Client: A phenylalanine on one of the target's helices lies against the binder's CDR3 loop. What are these proteins?

Consultant: The target is a DUF4325 domain-containing protein from Bacteroidota, possibly just one domain of it, and the binder is a nanobody. Every structure and binding effect here comes from computation, not experiment.

Client: Here are the sequences, numbered sequentially rather than by an antibody scheme.

Target: MIHLKVKDVIGTNLAVSTENGEKVYKEIEKNLNQGETVILDFYDISLIITAFLNAAIGSLFRDQKYTTKFLNENVLLKNIDSSDTQLFIEVINRAKEYFANKDFIDKNNQDSIYGKD

Starting binder: QVQLQESGGGLVQAGGSLKLSCTASGLTSSIYMMGWFRQIARKKREFVASIISKDGVTNYLDSVKGRFIISRDDAKNTLYLQMNSLKPEDTAVYYCAALDSDIIPINFDYYDYWGQGTQVTVSS

Predicted complex (target, then binder):
């Protein structure tokens, strides 16, 4: 399990650019390819916008390299400010709509009462 | 073993109100966040509202903001959704969900625990 501090990856407390989002994405992908579970830590990040999140984490869903189940088990989030929760939800849901349109049945351990597999 | 049980669904006329309840049992750790989701026929399950246990911060789907109020009674381990000014488009199966870890899976729609759902039907 690898602990990635976003601030350390991007060198600033402002998560506001696509370029810095791509840096985070690449660090996540690198560690996942090494068989590690990733904790993405937003400690001391003072501003987050959609452009960053789409590049950093939305891309993980859009790339189709990983199932939603795999990402949910292997990419974990920590220290998200409560005021940013809505932004994360919206970005991830939009990214998953693209992924679900291509192969949502692949995840069907069931469309069960436990939610999407 | 954690179980979530929704109640309070039913048939209501447009403009009416309903209050949903979700009782949690079997929890062995503090719940980090609870939420309500709904599934309209032939559509994906969509986020409706959430509340973070630590600070009570709430989040709402834009289309329900100002009409729905999420709340929690910690003493009863019960989550509520007060639904006011109901519209026919609010017709759905409503699900309660809970996340009991301060390390959150990347998929916010993939909570650790889900209820079986309660039907809300709003007639015109």
């Amino acid at each position: 399990m690898i602990h990635l501090k976003v601030k350390d990856v991007i060198g600033t407390n402002l998560a506001v650019s696509t370029e810095n989002g791509e840096k985070v994405y690449k660090e996540i992908e690198k560690n996942l390819n090494q068989g590690e579970t990733v904790i993405l830590d937003f400690y001391d990040i003072s501003l987050i916008i959609t452009a960053f999140l789409n590049a950093a984490i939305g891309s993980l869903f859009r790339d189709q390299k990983y199932t939603t189940k795999f990402l949910n088990e292997n990419v974990l989030l920590k220290n998200i400010d409560s005021s940013d929760t809505q932004l994360f939800i919206e970005v991830i849901n939009r990214a998953k709509e693209y992924f679900a349109n291509k192969d949502f049945i692949d995840k069907n351990n069931q469309d069960s009462i436990y939610g999407k597999d | 073993q954690v179980q979530l049980q929704e109640s309070g669904g039913g048939l209501v006329q447009a403009g009416g109100s309903l209050k949903l309840s979700c009782t949690a049992s079997g929890l062995t750790s503090s719940i980090y966040m609870m939420g309500w989701f709904r599934q309209i026929a032939r559509k994906k399950r969509e986020f409706v509202a959430s509340i973070i246990s630590k600070d009570g911060v709430t989040n709402y789907l834009d289309s329900v903001k100002g009409r729905f109020i999420i709340s929690r009674d910690d003493a009863k381990n019960t989550l509520y959704l007060q639904m006011n000014s109901l519209k026919p488009e609010d017709t759905a199966v409503y699900y309660c969900a809970a996340l009991d870890s301060d390390i959150i899976p990347i998929n916010f729609d993939y909570y650790d625990y889900w209820g079986q759902g309660t039907q809300v039907t709003v007639s015109s």

Each candidate mutates the parent, the best binder so far. Summarise the effect of I103K, I106E and Y110A together.

Consultant: Greatly reduced predicted binding, with no reliable pose. In the parent, Ile103 touches the target's Leu76 and Lys78, Ile106 nestles among its Ile57, Phe61, Leu71, Val75 and Leu77, and Tyr110 meets its Asn72 and tail. Burying glutamate in that oily pocket is probably costly, but no mutation is isolated.

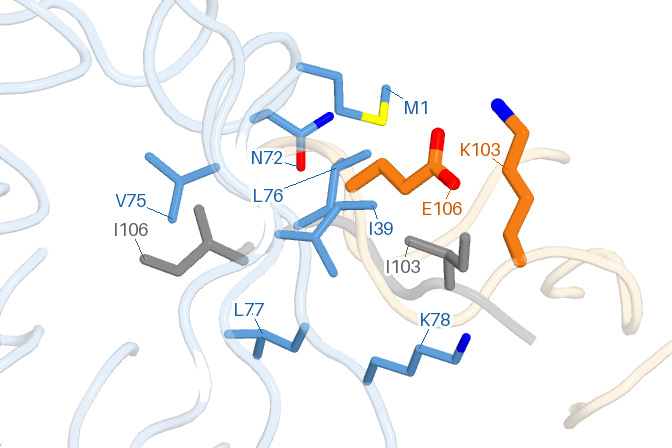
I106E and I103K laid onto the parent's pose near target Val75, Leu76, Leu77 and Lys78, with old side chains gray, new ones orange and the target blue. In every panel, a dashed line is a polar contact in that particular model; the description keeps to bonds found in a majority of the models.

Client: What would you expect from I52T?

Consultant: Weaker binding, probably. Ile52, in CDR2, rests against the target's Ser82. Smaller, more polar threonine may cover that spot poorly, though the model cannot place this candidate confidently.

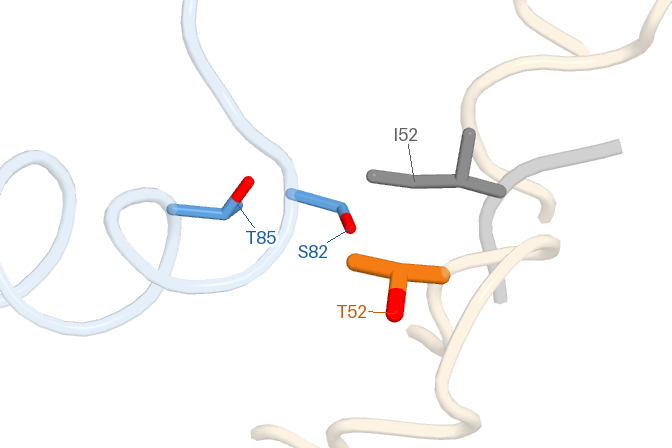
I52T beside target Ser82 and Thr85.

Client: Would I104N bind less well than the parent?

Consultant: Yes, far less well by prediction, and the pose becomes uncertain. Ile104 forms a backbone hydrogen bond with the target's Leu77. Asparagine could too, so I suspect isoleucine helps hold the loop's shape.

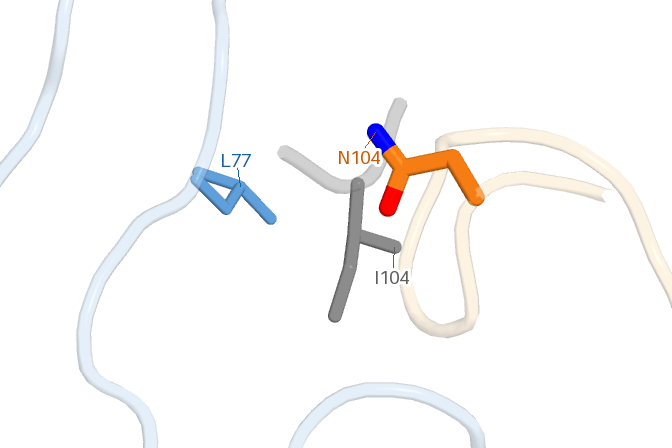
I104N beside target Leu77.

Client: What does N107A do?

Consultant: It enhances predicted binding and becomes the parent. Alanine gives up asparagine's hydrogen bond to the target's Lys96, keeps the backbone bond to its Asn72 and touches its Phe61. The binder's Ile106 and Asp109 also gain hydrogen bonds to Asn72, suggesting that a small side chain lets the loop settle closer.

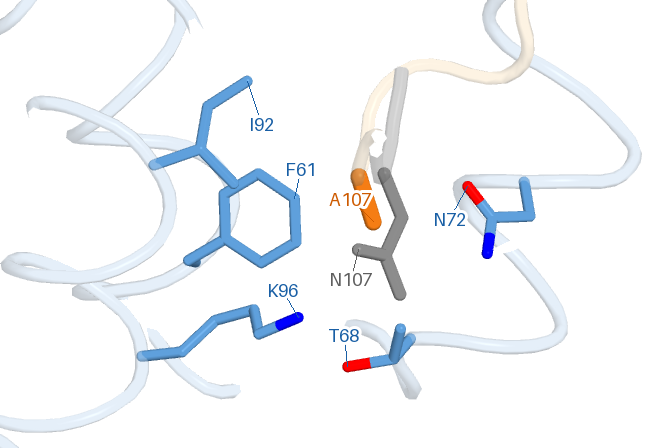
N107A among target Phe61, Asn72 and Lys96.

Client: What would you expect from I106L?

Consultant: Likely weaker binding. Leucine keeps the same pocket partners and backbone bonds, but the binder's Ala107 loses touch with the target's Phe61. The different branching may nudge the loop.

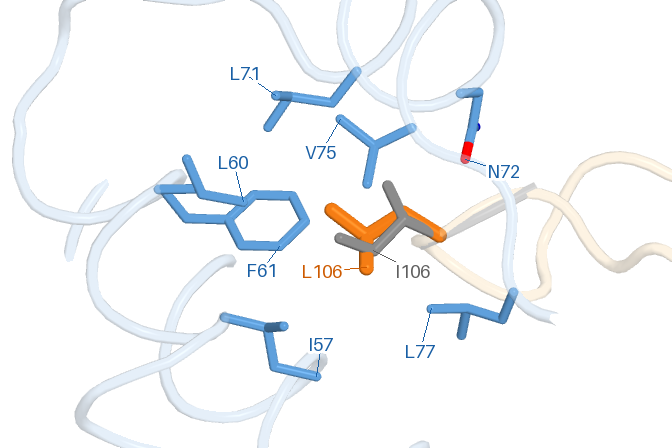
I106L among target Ile57, Phe61, Leu71 and Leu77.

Client: Would D109Y bind less well?

Consultant: Yes, the prediction is much weaker, without a dependable pose. Asp109 forms a salt bridge with the target's Lys96 and a hydrogen bond with its Asn72. Bulky, neutral tyrosine cannot supply that charge pairing, which may explain the loss.

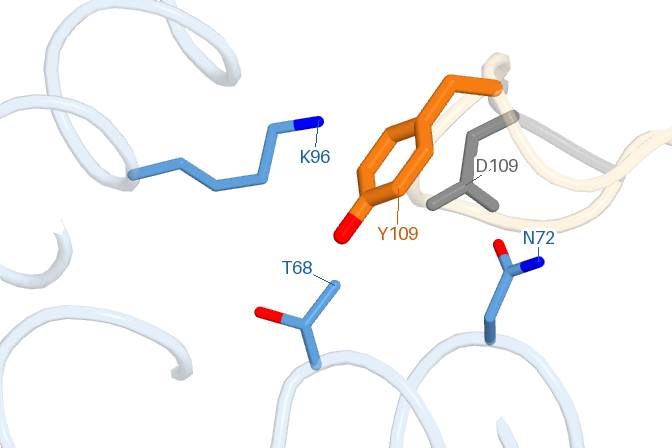
D109Y near target Asn72 and Lys96.

Client: Summarise the consequence of S50N.

Consultant: Enhanced binding in the model, so it is carried forward. Both serine and asparagine at this CDR2 position only graze the target's Ile89, leaving the gain unexplained.

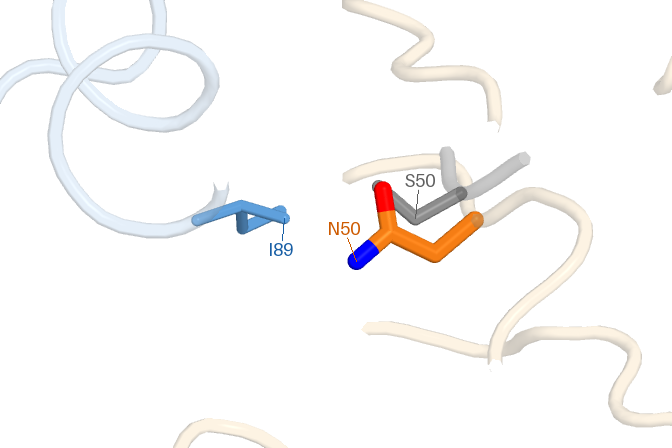
S50N near target Ile89.

Client: What would you expect from I106L on this parent?

Consultant: Weaker binding, probably. The pocket contacts and the bonds to target Asn72 and Val75 persist, so any difference in fit is subtler than they reveal.

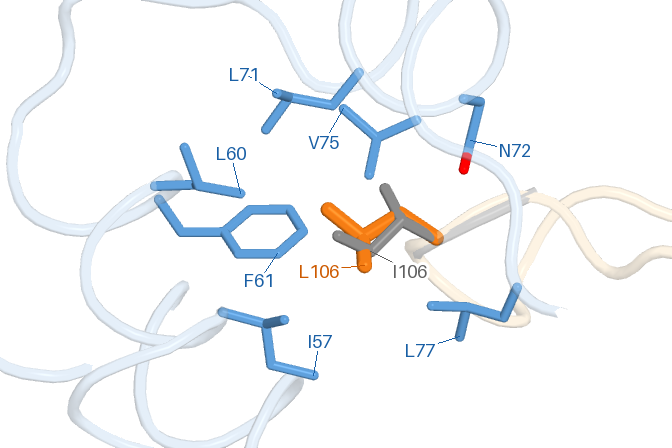
I106L with target Phe61, Asn72 and Val75.

Client: Would N50Y, N59L and A107L together bind less well?

Consultant: Yes, far less well, as modelled. Tyr50 gains packing against the target's Thr85 and Ile89, and Leu107 against its Thr68, Asn72 and Lys96. But Leu59 cannot make asparagine's hydrogen bond to the backbone of target Gln86, the binder's Phe47 leaves Ile89, and its Ile106 loses the Asn72 bond. The added bulk may displace the binder, though blame cannot be divided.

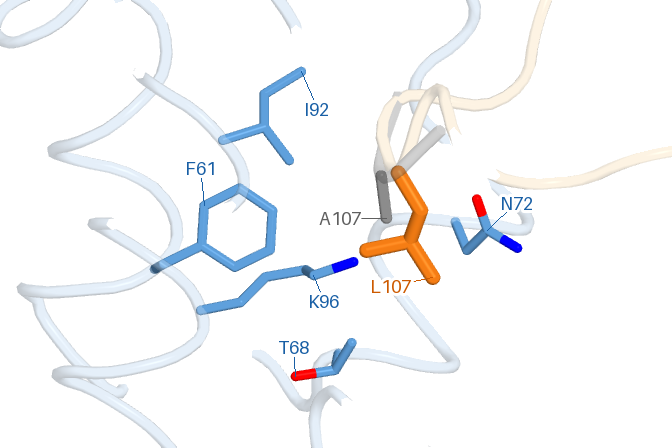
A107L among target Phe61, Thr68, Asn72 and Lys96.

Client: What is the consequence of F108Y?

Consultant: Greatly enhanced predicted binding, making it the parent. The ring stays against the target's Leu77, Phe88 and Ile89, trading Ile80 and Ile92 for Thr85. The hydroxyl may suit that more polar neighbour, although no new hydrogen bond appears.

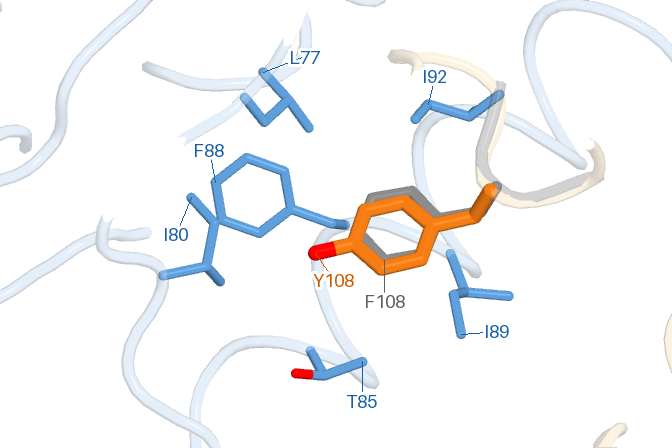
F108Y among target Leu77, Thr85, Phe88 and Ile89.

Client: What would you expect from I52L, I106L and Y110H?

Consultant: Much weaker binding, most likely. Leu52 keeps the target's Ser82 but loses its Thr85, Leu106 retains the pocket contacts, and His110 sits against target Asn72, which tyrosine only skims. I106L is unfavourable alone, but the others may contribute.

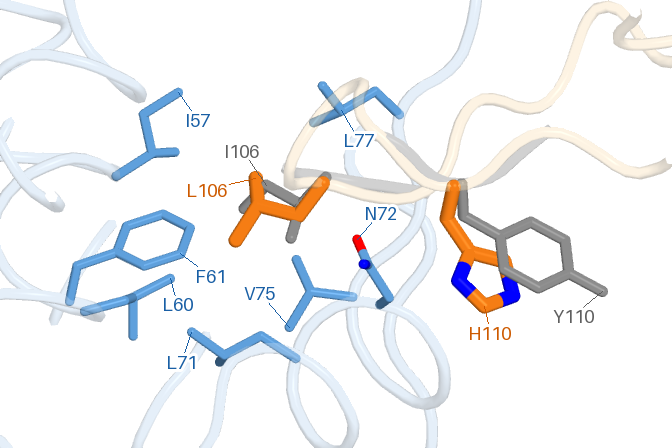
I106L and Y110H with target Phe61, Leu71 and Asn72.

Client: Would L99Q bind less well?

Consultant: Yes, according to the prediction. Neither residue at this CDR3 position makes lasting contact with the target. The binder's Ile52 loses the target's Thr85, hinting at an indirect shift.

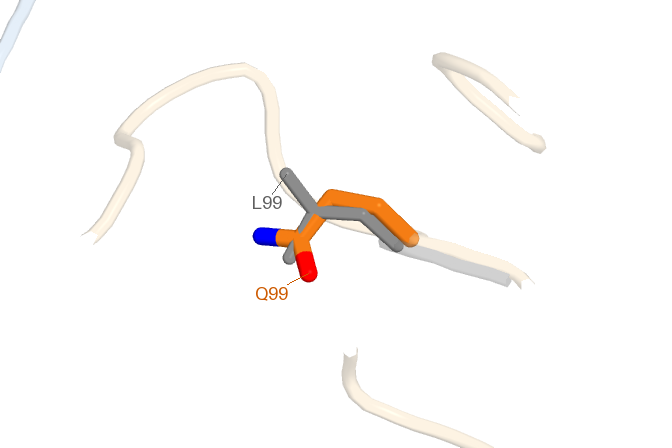
L99Q, with no target residue close enough to draw.

Client: Summarise V57T, A107N and Y108F together.

Consultant: Sharply reduced predicted binding. Thr57 adds a hydrogen bond to the target's Ser82, Asn107 regains one to its Lys96, and Phe108 recovers its Ile80 and Ile92. Yet the binder's Ile106 and Asp109 lose their bonds to target Asn72. Undoing two favourable mutations plausibly explains the drop, and V57T cannot be judged separately.

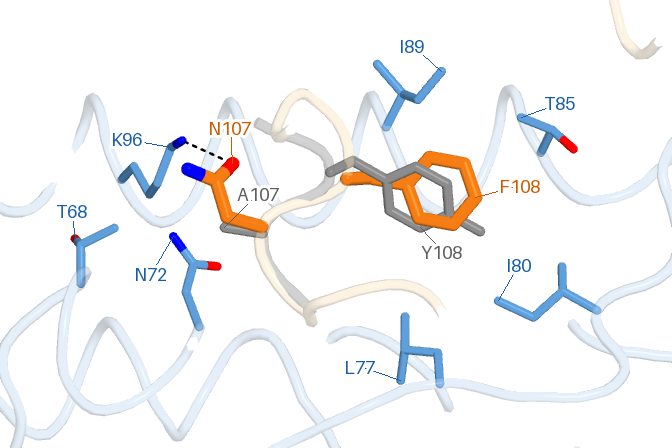
Y108F and A107N near target Asn72, Ile80, Thr85 and Lys96.

Client: What would you expect from N50S?

Consultant: Roughly unchanged predicted binding, and the parent stays. Either residue just brushes the target's Ile89, while the binder's Asn59 picks up Ile89 and its Tyr108 picks up target Ile92. Asparagine's earlier advantage seems to depend on context.

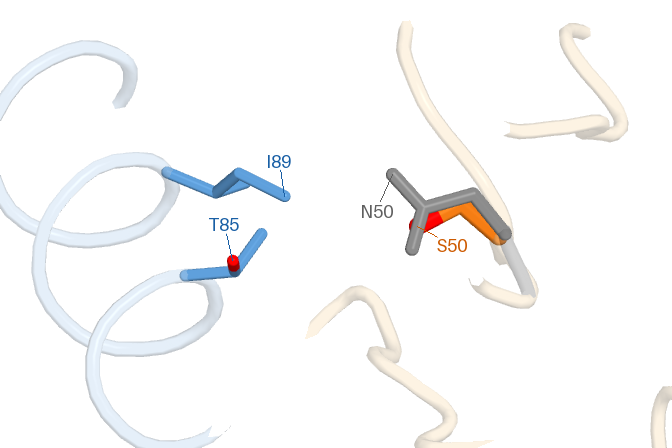
N50S near target Thr85 and Ile89.

Client: Would I106L bind less well now that Tyr108 is present?

Consultant: Yes, much less well in the model. Its contacts persist, and the binder's Ala107 and Tyr108 even gain the target's Lys96 and Ile92, respectively. Contacts don't explain it; I infer that the pocket prefers isoleucine's shape.

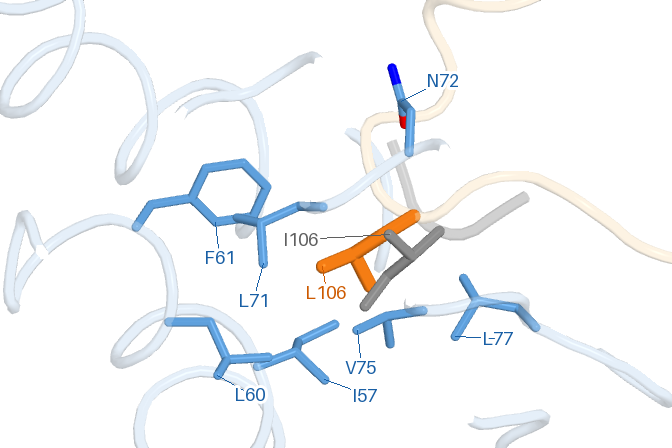
I106L among target Ile57, Leu60, Phe61 and Val75.

Client: What does I104F do?

Consultant: It greatly reduces predicted binding. Phenylalanine keeps the backbone bond and adds packing against the target's Leu77 and Ile80. However, the binder's Tyr108 loses Leu77, its Ile106 loses the Asn72 bond, and its Ile52 loses Thr85. The ring seems to crowd its neighbours out.

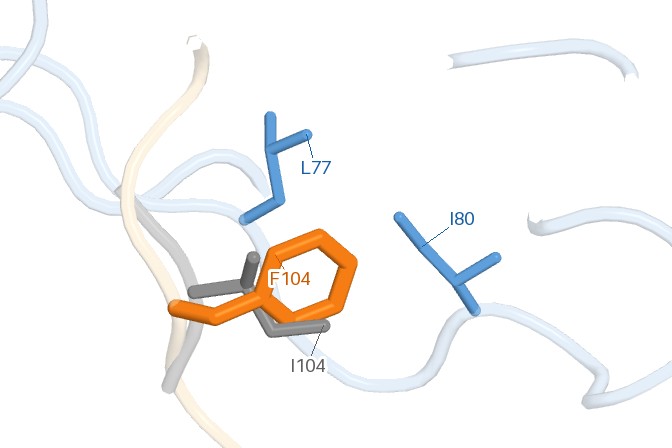
I104F beside target Leu77 and Ile80.

Client: What would you expect from N50S, L99Q and Y110D?

Consultant: Stronger binding, probably, so all three are carried forward. Asp110 lies against the target's Asn72 more fully than tyrosine does, and the binder's Asn59 gains target Ile89. Ser50 still only grazes Ile89, and Gln99 has no steady contact. Alone, N50S is neutral and L99Q unfavourable, which points toward Y110D, but the combination could be responsible.

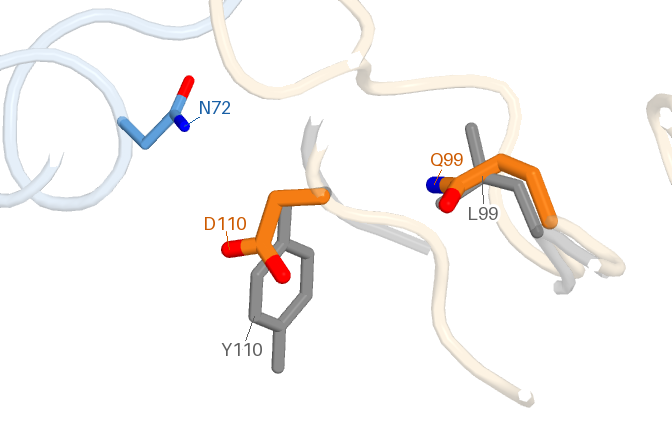
Y110D and L99Q, with target Asn72.

Client: Would D102I, I104V and Y108F together bind less well?

Consultant: Yes, weaker binding is predicted. Position 102 remains on the fringe of the target's Leu77 and Lys78, Val104 keeps the backbone bond, and Phe108 adds target Ile80 and Ile92. Losing the tyrosine is a reasonable suspect, though not isolated here.

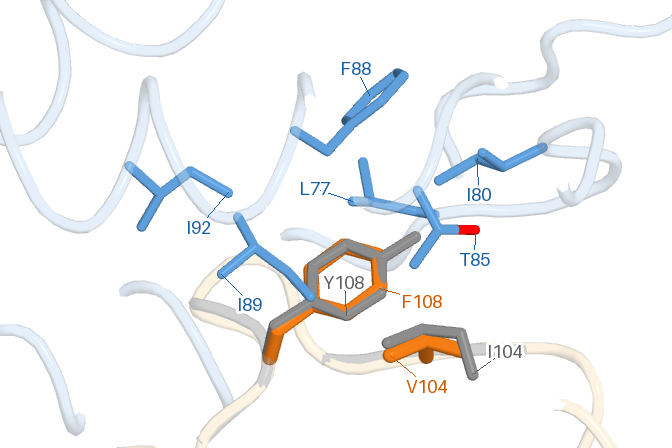
Y108F and I104V among target Leu77, Ile80, Phe88 and Ile92.

Client: Which design is best overall?

Consultant: The one carrying L99Q, N107A, F108Y and Y110D. It has a confidently modelled interface and is predicted to bind far better than the start.

Final binder: QVQLQESGGGLVQAGGSLKLSCTASGLTSSIYMMGWFRQIARKKREFVASIISKDGVTNYLDSVKGRFIISRDDAKNTLYLQMNSLKPEDTAVYYCAAQDSDIIPIAYDDYDYWGQGTQVTVSS

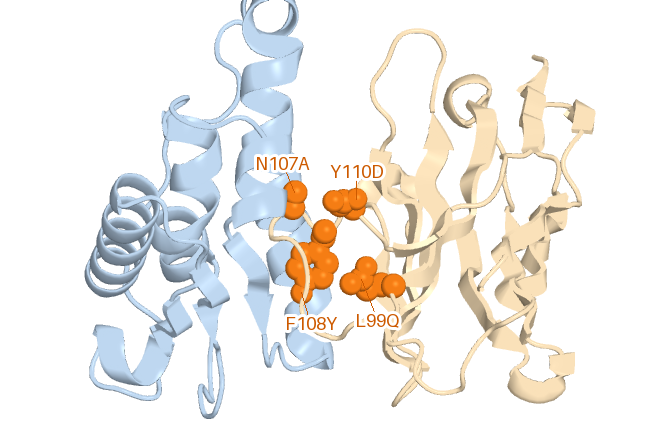
The whole final complex, target pale blue and binder pale orange, with side chains that differ from the start as orange spheres.

Client: So what does this target want from a binder?

Consultant: The predictions favour a CDR3 whose backbone pairs with the target's Val75 and Leu77, with isoleucine at binder positions 104 and 106, the latter filling the hydrophobic pocket beside target Phe61. They favour small alanine at 107, tyrosine at 108 against target Phe88 and Ile89, and aspartate at 109 facing target Lys96. Aspartate at 110 is promising, but seen only in combination. In CDR2, the best design keeps Ile52 and Asp55 at the target's Ser82, and Asn59 bonded to its Gln86.

The predictions disfavour leucine at 106, asparagine or phenylalanine at 104, threonine at 52 and tyrosine at 109. Extra contacts are no guarantee, especially when they come at the cost of the loop's hydrogen bonds to the target's Asn72.